Student: What surface of the target does this binder cover?

Tutor: A largely hydrophobic patch of strands and bordering loops on a CUB domain-containing protein from an unclassified Flavobacterium. All structures and outcomes here are predicted, not measured.

Student: The target sequence is: MNQITKSALLLSISFLIFSCSGNGDCTKTITIPELVITSPTGTSYNPAYKMEVPCDYEVTPIKELDKLQNFTYEVIQFQFTPDTGNNTSRFQFKIKLNNPNNYTVKGTAKITVDADGLVSSSDFGSATSLPCNQIEANSNCTITFDKESSLNLGVVKSVKLVNVEFIITK

The starting 64-residue minibinder is: DAAQRLRAYFFLFLQFNGDDGLRERVAEEILAEYGVERIEELDPQELYQLIDERVAEAREAAQQ

Each round is compared with the best design so far, the reference. The first is Gln15Met/Gly18Ser. In binder helix 1, Gln15 grazes target Lys147 and Ser149, while the backbone of loop residue Gly18 hydrogen-bonds to target Thr41. What happens?

Tutor: The calculation favors the pair, which becomes the reference. The binder shifts, Met15 packs against target Phe91, Phe145 and Lys147, and Ser18 loses the Thr41 bond. Methionine plausibly suits those aromatic rings better than a polar amide, though neither replacement is tested alone.

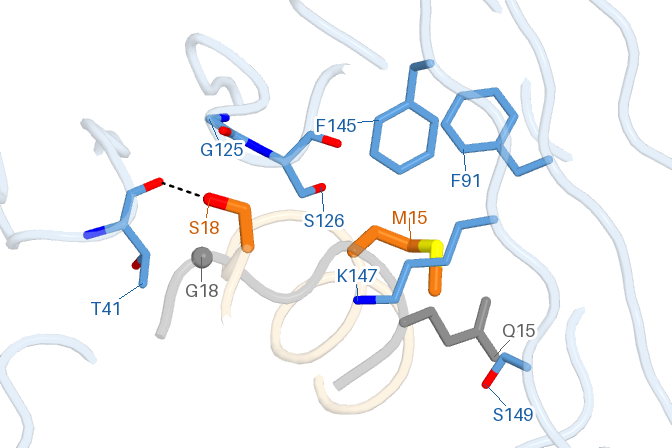
Gln15Met/Gly18Ser, old side chains gray and new orange, with target residues including Thr41, Phe91 and Phe145 in blue. Throughout, dashed lines are the polar contacts of just the one model drawn; only those that persist from model to model count as bonds in the text.

Student: Glu24, in helix 2, forms a salt bridge with target Lys147 and touches Leu153. What about Glu24Arg?

Tutor: It is strongly disfavored, and no reliable pose emerges. A positive charge facing Lys147 probably turns attraction into repulsion.

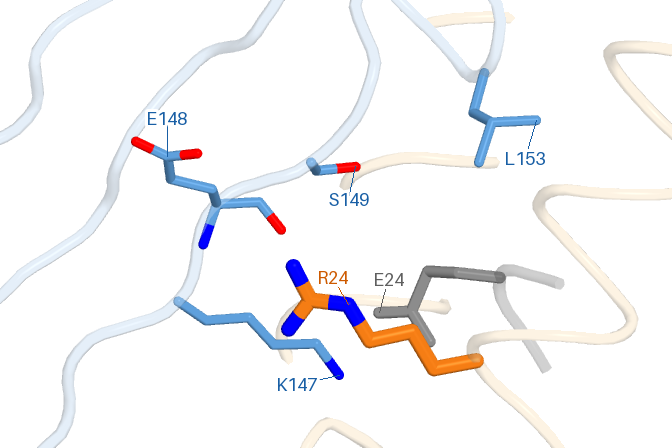
Glu24Arg overlaid on the earlier pose, near target Lys147 and Leu153.

Student: And Leu14Phe, where the helix 1 leucine rests on target Leu153?

Tutor: That is favored and carried forward. Phe14 keeps the contact and its backbone hydrogen-bonds to target Lys147, while binder Phe11 trades target Phe91 for Ala115 and Gly154. The larger ring may seat the helix better.

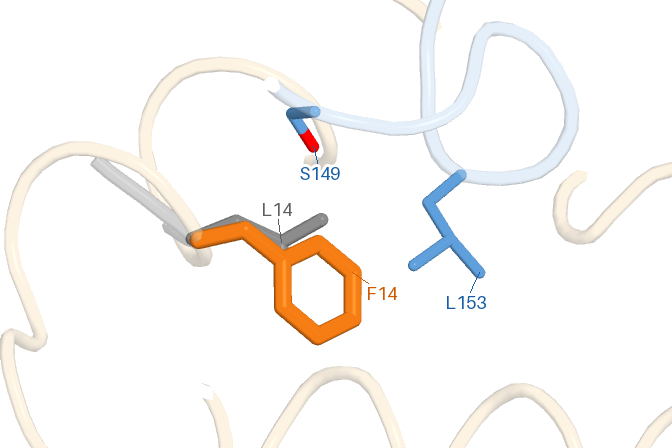
Leu14Phe beside target Ser149 and Leu153.

Student: Arg38Lys/Glu40Ala changes two binder loop residues that only brush target Asn152. How does it fare?

Tutor: The calculation disfavors it heavily and cannot place the binder with confidence. Such faint contacts don't explain that, and either replacement could be responsible.

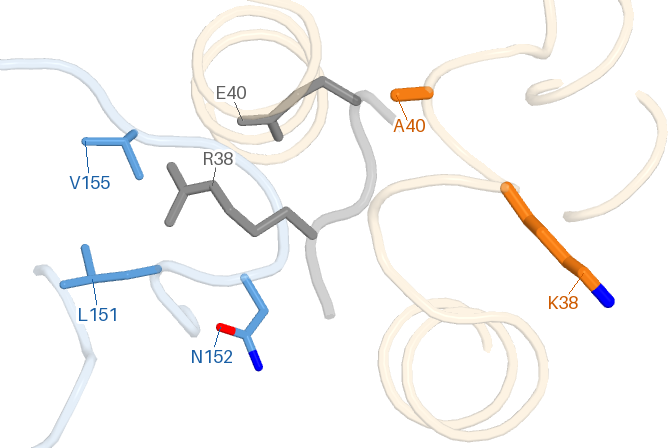
Arg38Lys/Glu40Ala overlaid on the earlier pose, near target Asn152 and Val155.

Student: Next is Phe16Ser/Ile39Val. Phe16 in helix 1 covers target Ser120, Ser121, Ser122 and Phe124. Loop residue Ile39 touches target Asn152 and Leu153, with a backbone-to-backbone hydrogen bond to Asn152.

Tutor: This pair is favored and joins the reference. Ser16 retains Phe124, Val39 retains the bond and Leu153, and binder Met15 gains target Ser149. Removing a greasy ring from polar serines may help, but the two effects aren't separated.

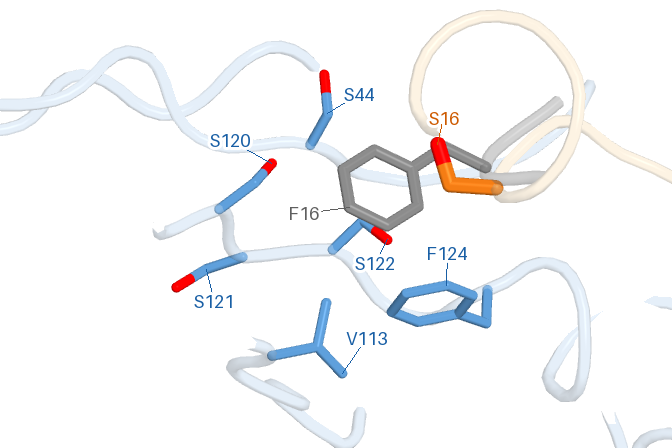
Phe16Ser near target Ser120, Ser122 and Phe124.

Student: Phe10, in helix 1, skims target Leu153 and Gly154. What does Phe10Tyr do?

Tutor: It makes little difference, so the reference stays. Tyr10 skims the same residues, its hydroxyl apparently finding no partner.

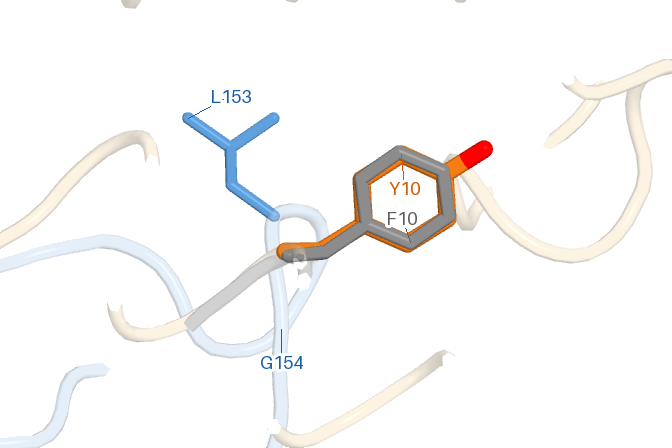
Phe10Tyr beside target Leu153 and Gly154.

Student: What about Arg7Tyr/Phe11Tyr on that helix? Arg7 lies against target Val155, and Phe11 among Phe80, Ala115, Gly154, Val156 and Val159.

Tutor: It is disfavored by a wide margin. Tyr7 makes only glancing contact, and Tyr11 loses Ala115 and Gly154. Burying a hydroxyl in that hydrophobic pocket is probably costly, although Tyr7 may share the blame.

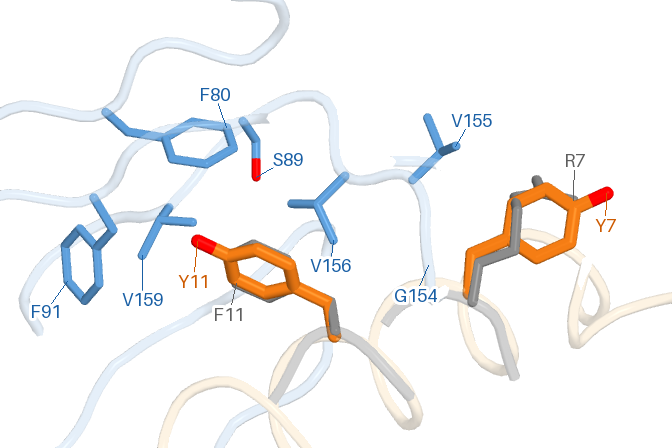
Arg7Tyr/Phe11Tyr with target Phe80, Val155, Val156 and Val159.

Student: And Ser16Arg/Ser18Gly? Binder Ser16 touches target Phe124, and Ser18 hardly reaches Thr41, Gly125 and Lys147.

Tutor: The result is about even, and neither is kept. Arg16 hydrogen-bonds to target Ser120, adds Ser122 packing and bonds to Gly125 through its backbone, while Gly18 bonds to Thr41. Exposed hydrogen bonds may merely replace those with water.

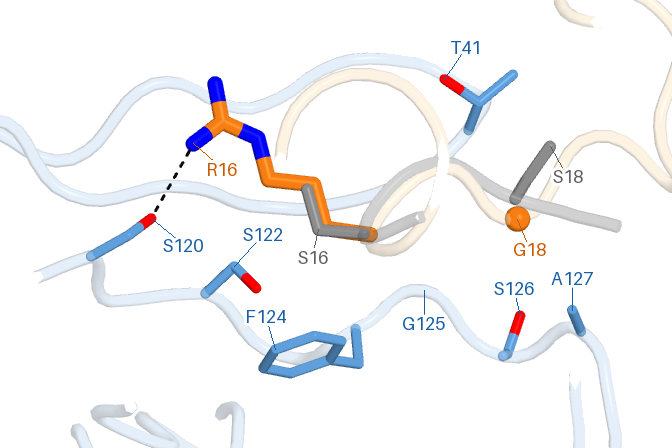
Ser16Arg/Ser18Gly near target Thr41, Ser120, Phe124 and Gly125.

Student: How about Phe10Tyr/Ser16Lys, starting again from light contact with target Leu153 and Gly154 at position 10, and Phe124 packing at 16?

Tutor: The calculation has no real preference, and the reference stands. Tyr10 remains peripheral, while Lys16 adds a hydrogen bond to target Ser120 and contact with Ser122. Position 16 seems to tolerate various polar residues.

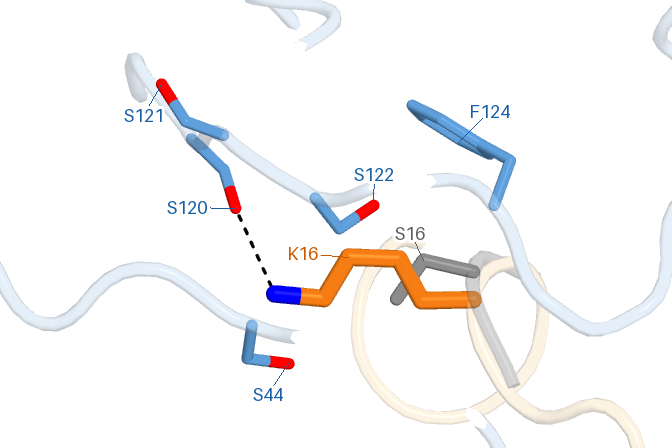
Ser16Lys near target Ser120, Ser122 and Phe124.

Student: Then comes Phe10Leu/Phe14Leu. Binder Phe10 grazes target Leu153 and Gly154, while Phe14 leans on Leu153 and bonds to Lys147.

Tutor: That is sharply disfavored. Leu14 keeps both interactions and Leu10 still grazes Leu153, but binder Gln4 and Phe11 lose packing with target Asp116 and Gly154, respectively. Aromatic bulk at 14 may matter more than the backbone bond, consistent with Leu14Phe, though Leu10 could contribute.

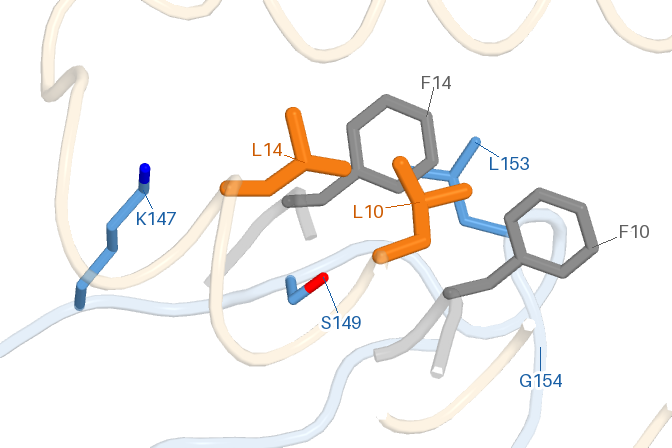
Phe10Leu/Phe14Leu beside target Lys147, Leu153 and Gly154.

Student: What of Phe10Tyr/Tyr48Met? Phe10 has those same light contacts, and Tyr48, in helix 3, has no consistent target contact.

Tutor: The calculation favors it, and both are carried forward. Neither position gains contacts, so the interface offers no explanation. Since Phe10Tyr alone is neutral, Met48 or the combination presumably helps, perhaps through the binder's own fold.

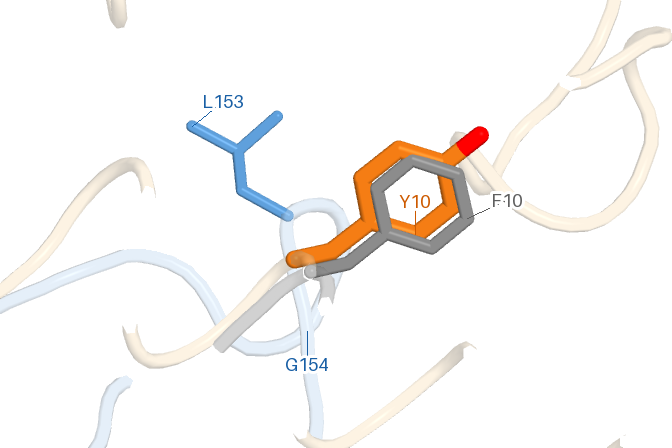
Phe10Tyr with target Leu153 and Gly154.

Student: Tyr9, in helix 1, just reaches target Leu118. Does Tyr9Phe matter?

Tutor: The prediction is essentially unchanged, so Tyr9 stays. Phe9 is equally marginal, suggesting that the hydroxyl contributes little.

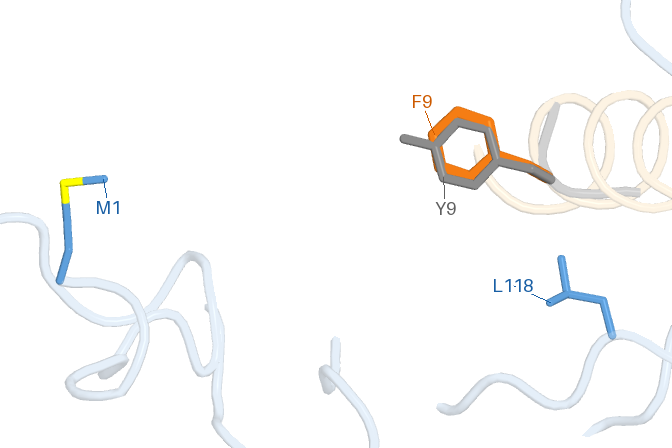
Tyr9Phe near target Met1 and Leu118.

Student: And Arg59Asn, where the helix 3 arginine hydrogen-bonds to target Thr41?

Tutor: It comes out level and isn't adopted. The shorter Asn59 has no lasting target contact, so that bond appears dispensable.

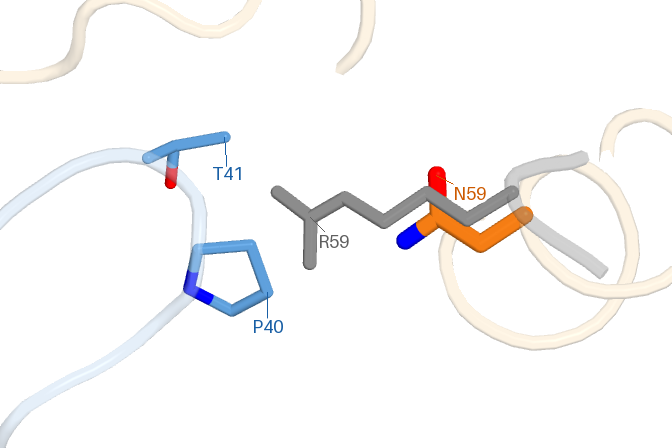
Arg59Asn near target Pro40 and Thr41.

Student: Gln49, also in helix 3, has no stable target contact. What about Gln49Arg?

Tutor: It is neither favored nor disfavored, and Gln49 remains. Arginine doesn't engage the target either, which likely explains the tie.

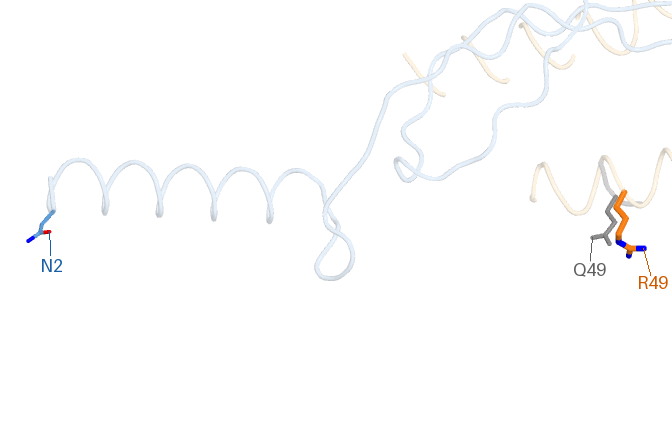
Gln49Arg with target Asn2.

Student: In Asp19Ser/Ala27Lys, loop residue Asp19 starts against target Thr41, and Ala27 in helix 2 brushes Leu153. What follows?

Tutor: The pair is strongly disfavored, with no dependable pose. Losing aspartate might unsettle the binder loop, or lysine might crowd Leu153, but these possibilities can't be distinguished.

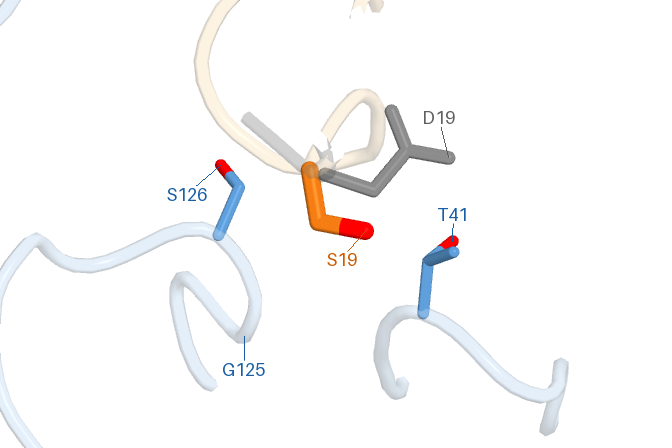
Asp19Ser near target Thr41, Gly125 and Ser126.

Student: Binder Val39 pairs its backbone with target Asn152 and contacts Leu153. How does Val39Lys do?

Tutor: The calculation disfavors it greatly. Lys39 still touches Leu153 and hydrogen-bonds to the backbone of both residues, but the backbone-to-backbone pairing is gone. A branched hydrophobic residue, like valine or isoleucine, may hold the loop in register.

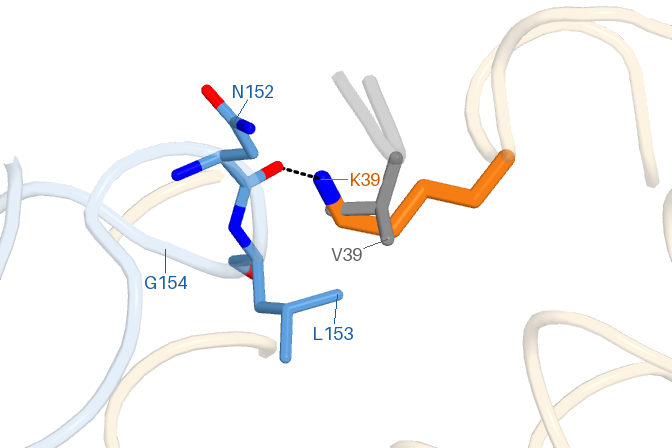
Val39Lys beside target Asn152, Leu153 and Gly154.

Student: And Phe14Pro, given Phe14's packing on target Leu153 and backbone bond to Lys147?

Tutor: It is heavily disfavored. Both interactions disappear, the binder shifts, and its Met15 loses target Lys147 and Ser149. Proline probably distorts the helix as well as removing the aromatic surface.

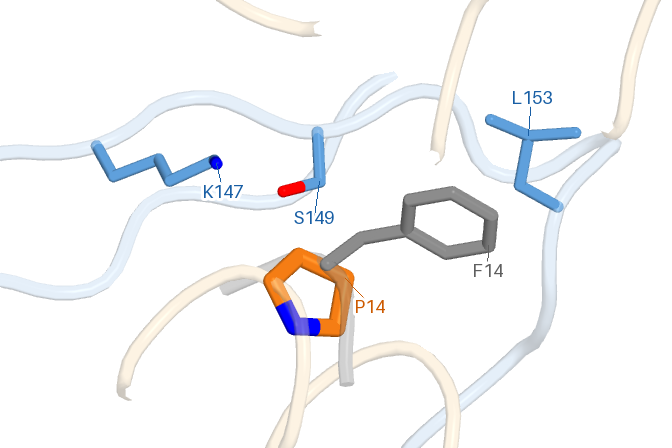
Phe14Pro near target Lys147, Ser149 and Leu153.

Student: Which design comes out best overall?

Tutor: The one carrying Phe10Tyr/Leu14Phe/Gln15Met/Phe16Ser/Gly18Ser/Ile39Val/Tyr48Met. It is strongly favored over the start, with a confidently predicted interface.

Its sequence is: DAAQRLRAYYFLFFMSNSDDGLRERVAEEILAEYGVERVEELDPQELMQLIDERVAEAREAAQQ

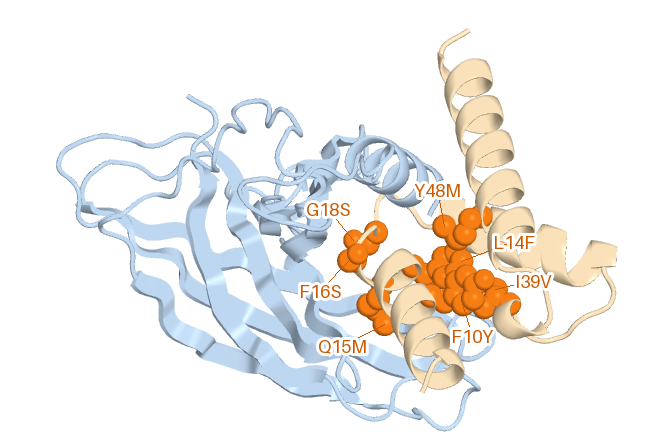
The final complex, target pale blue and binder pale orange, with side chains that differ from the start as orange spheres.

Student: So what does this target want from a binder?

Tutor: The predictions favor a hydrophobic face on helix 1: Phe11 among target Phe80, Val156 and Val159, an aromatic residue at 14 against Leu153, and Met15 against Phe91 and Phe145. They also favor an acidic residue at binder position 24 facing target Lys147, and a branched hydrophobic residue at 39 whose backbone pairs with target Asn152. Binder position 16 accepts small or long polar residues, and extra hydrogen bonds there bring no evident gain.

The calculation argues against arginine at 24, lysine at 39 and proline at 14. It also disfavors Arg7Tyr/Phe11Tyr, Phe10Leu/Phe14Leu, Arg38Lys/Glu40Ala and Asp19Ser/Ala27Lys, although those warnings apply to the pairs.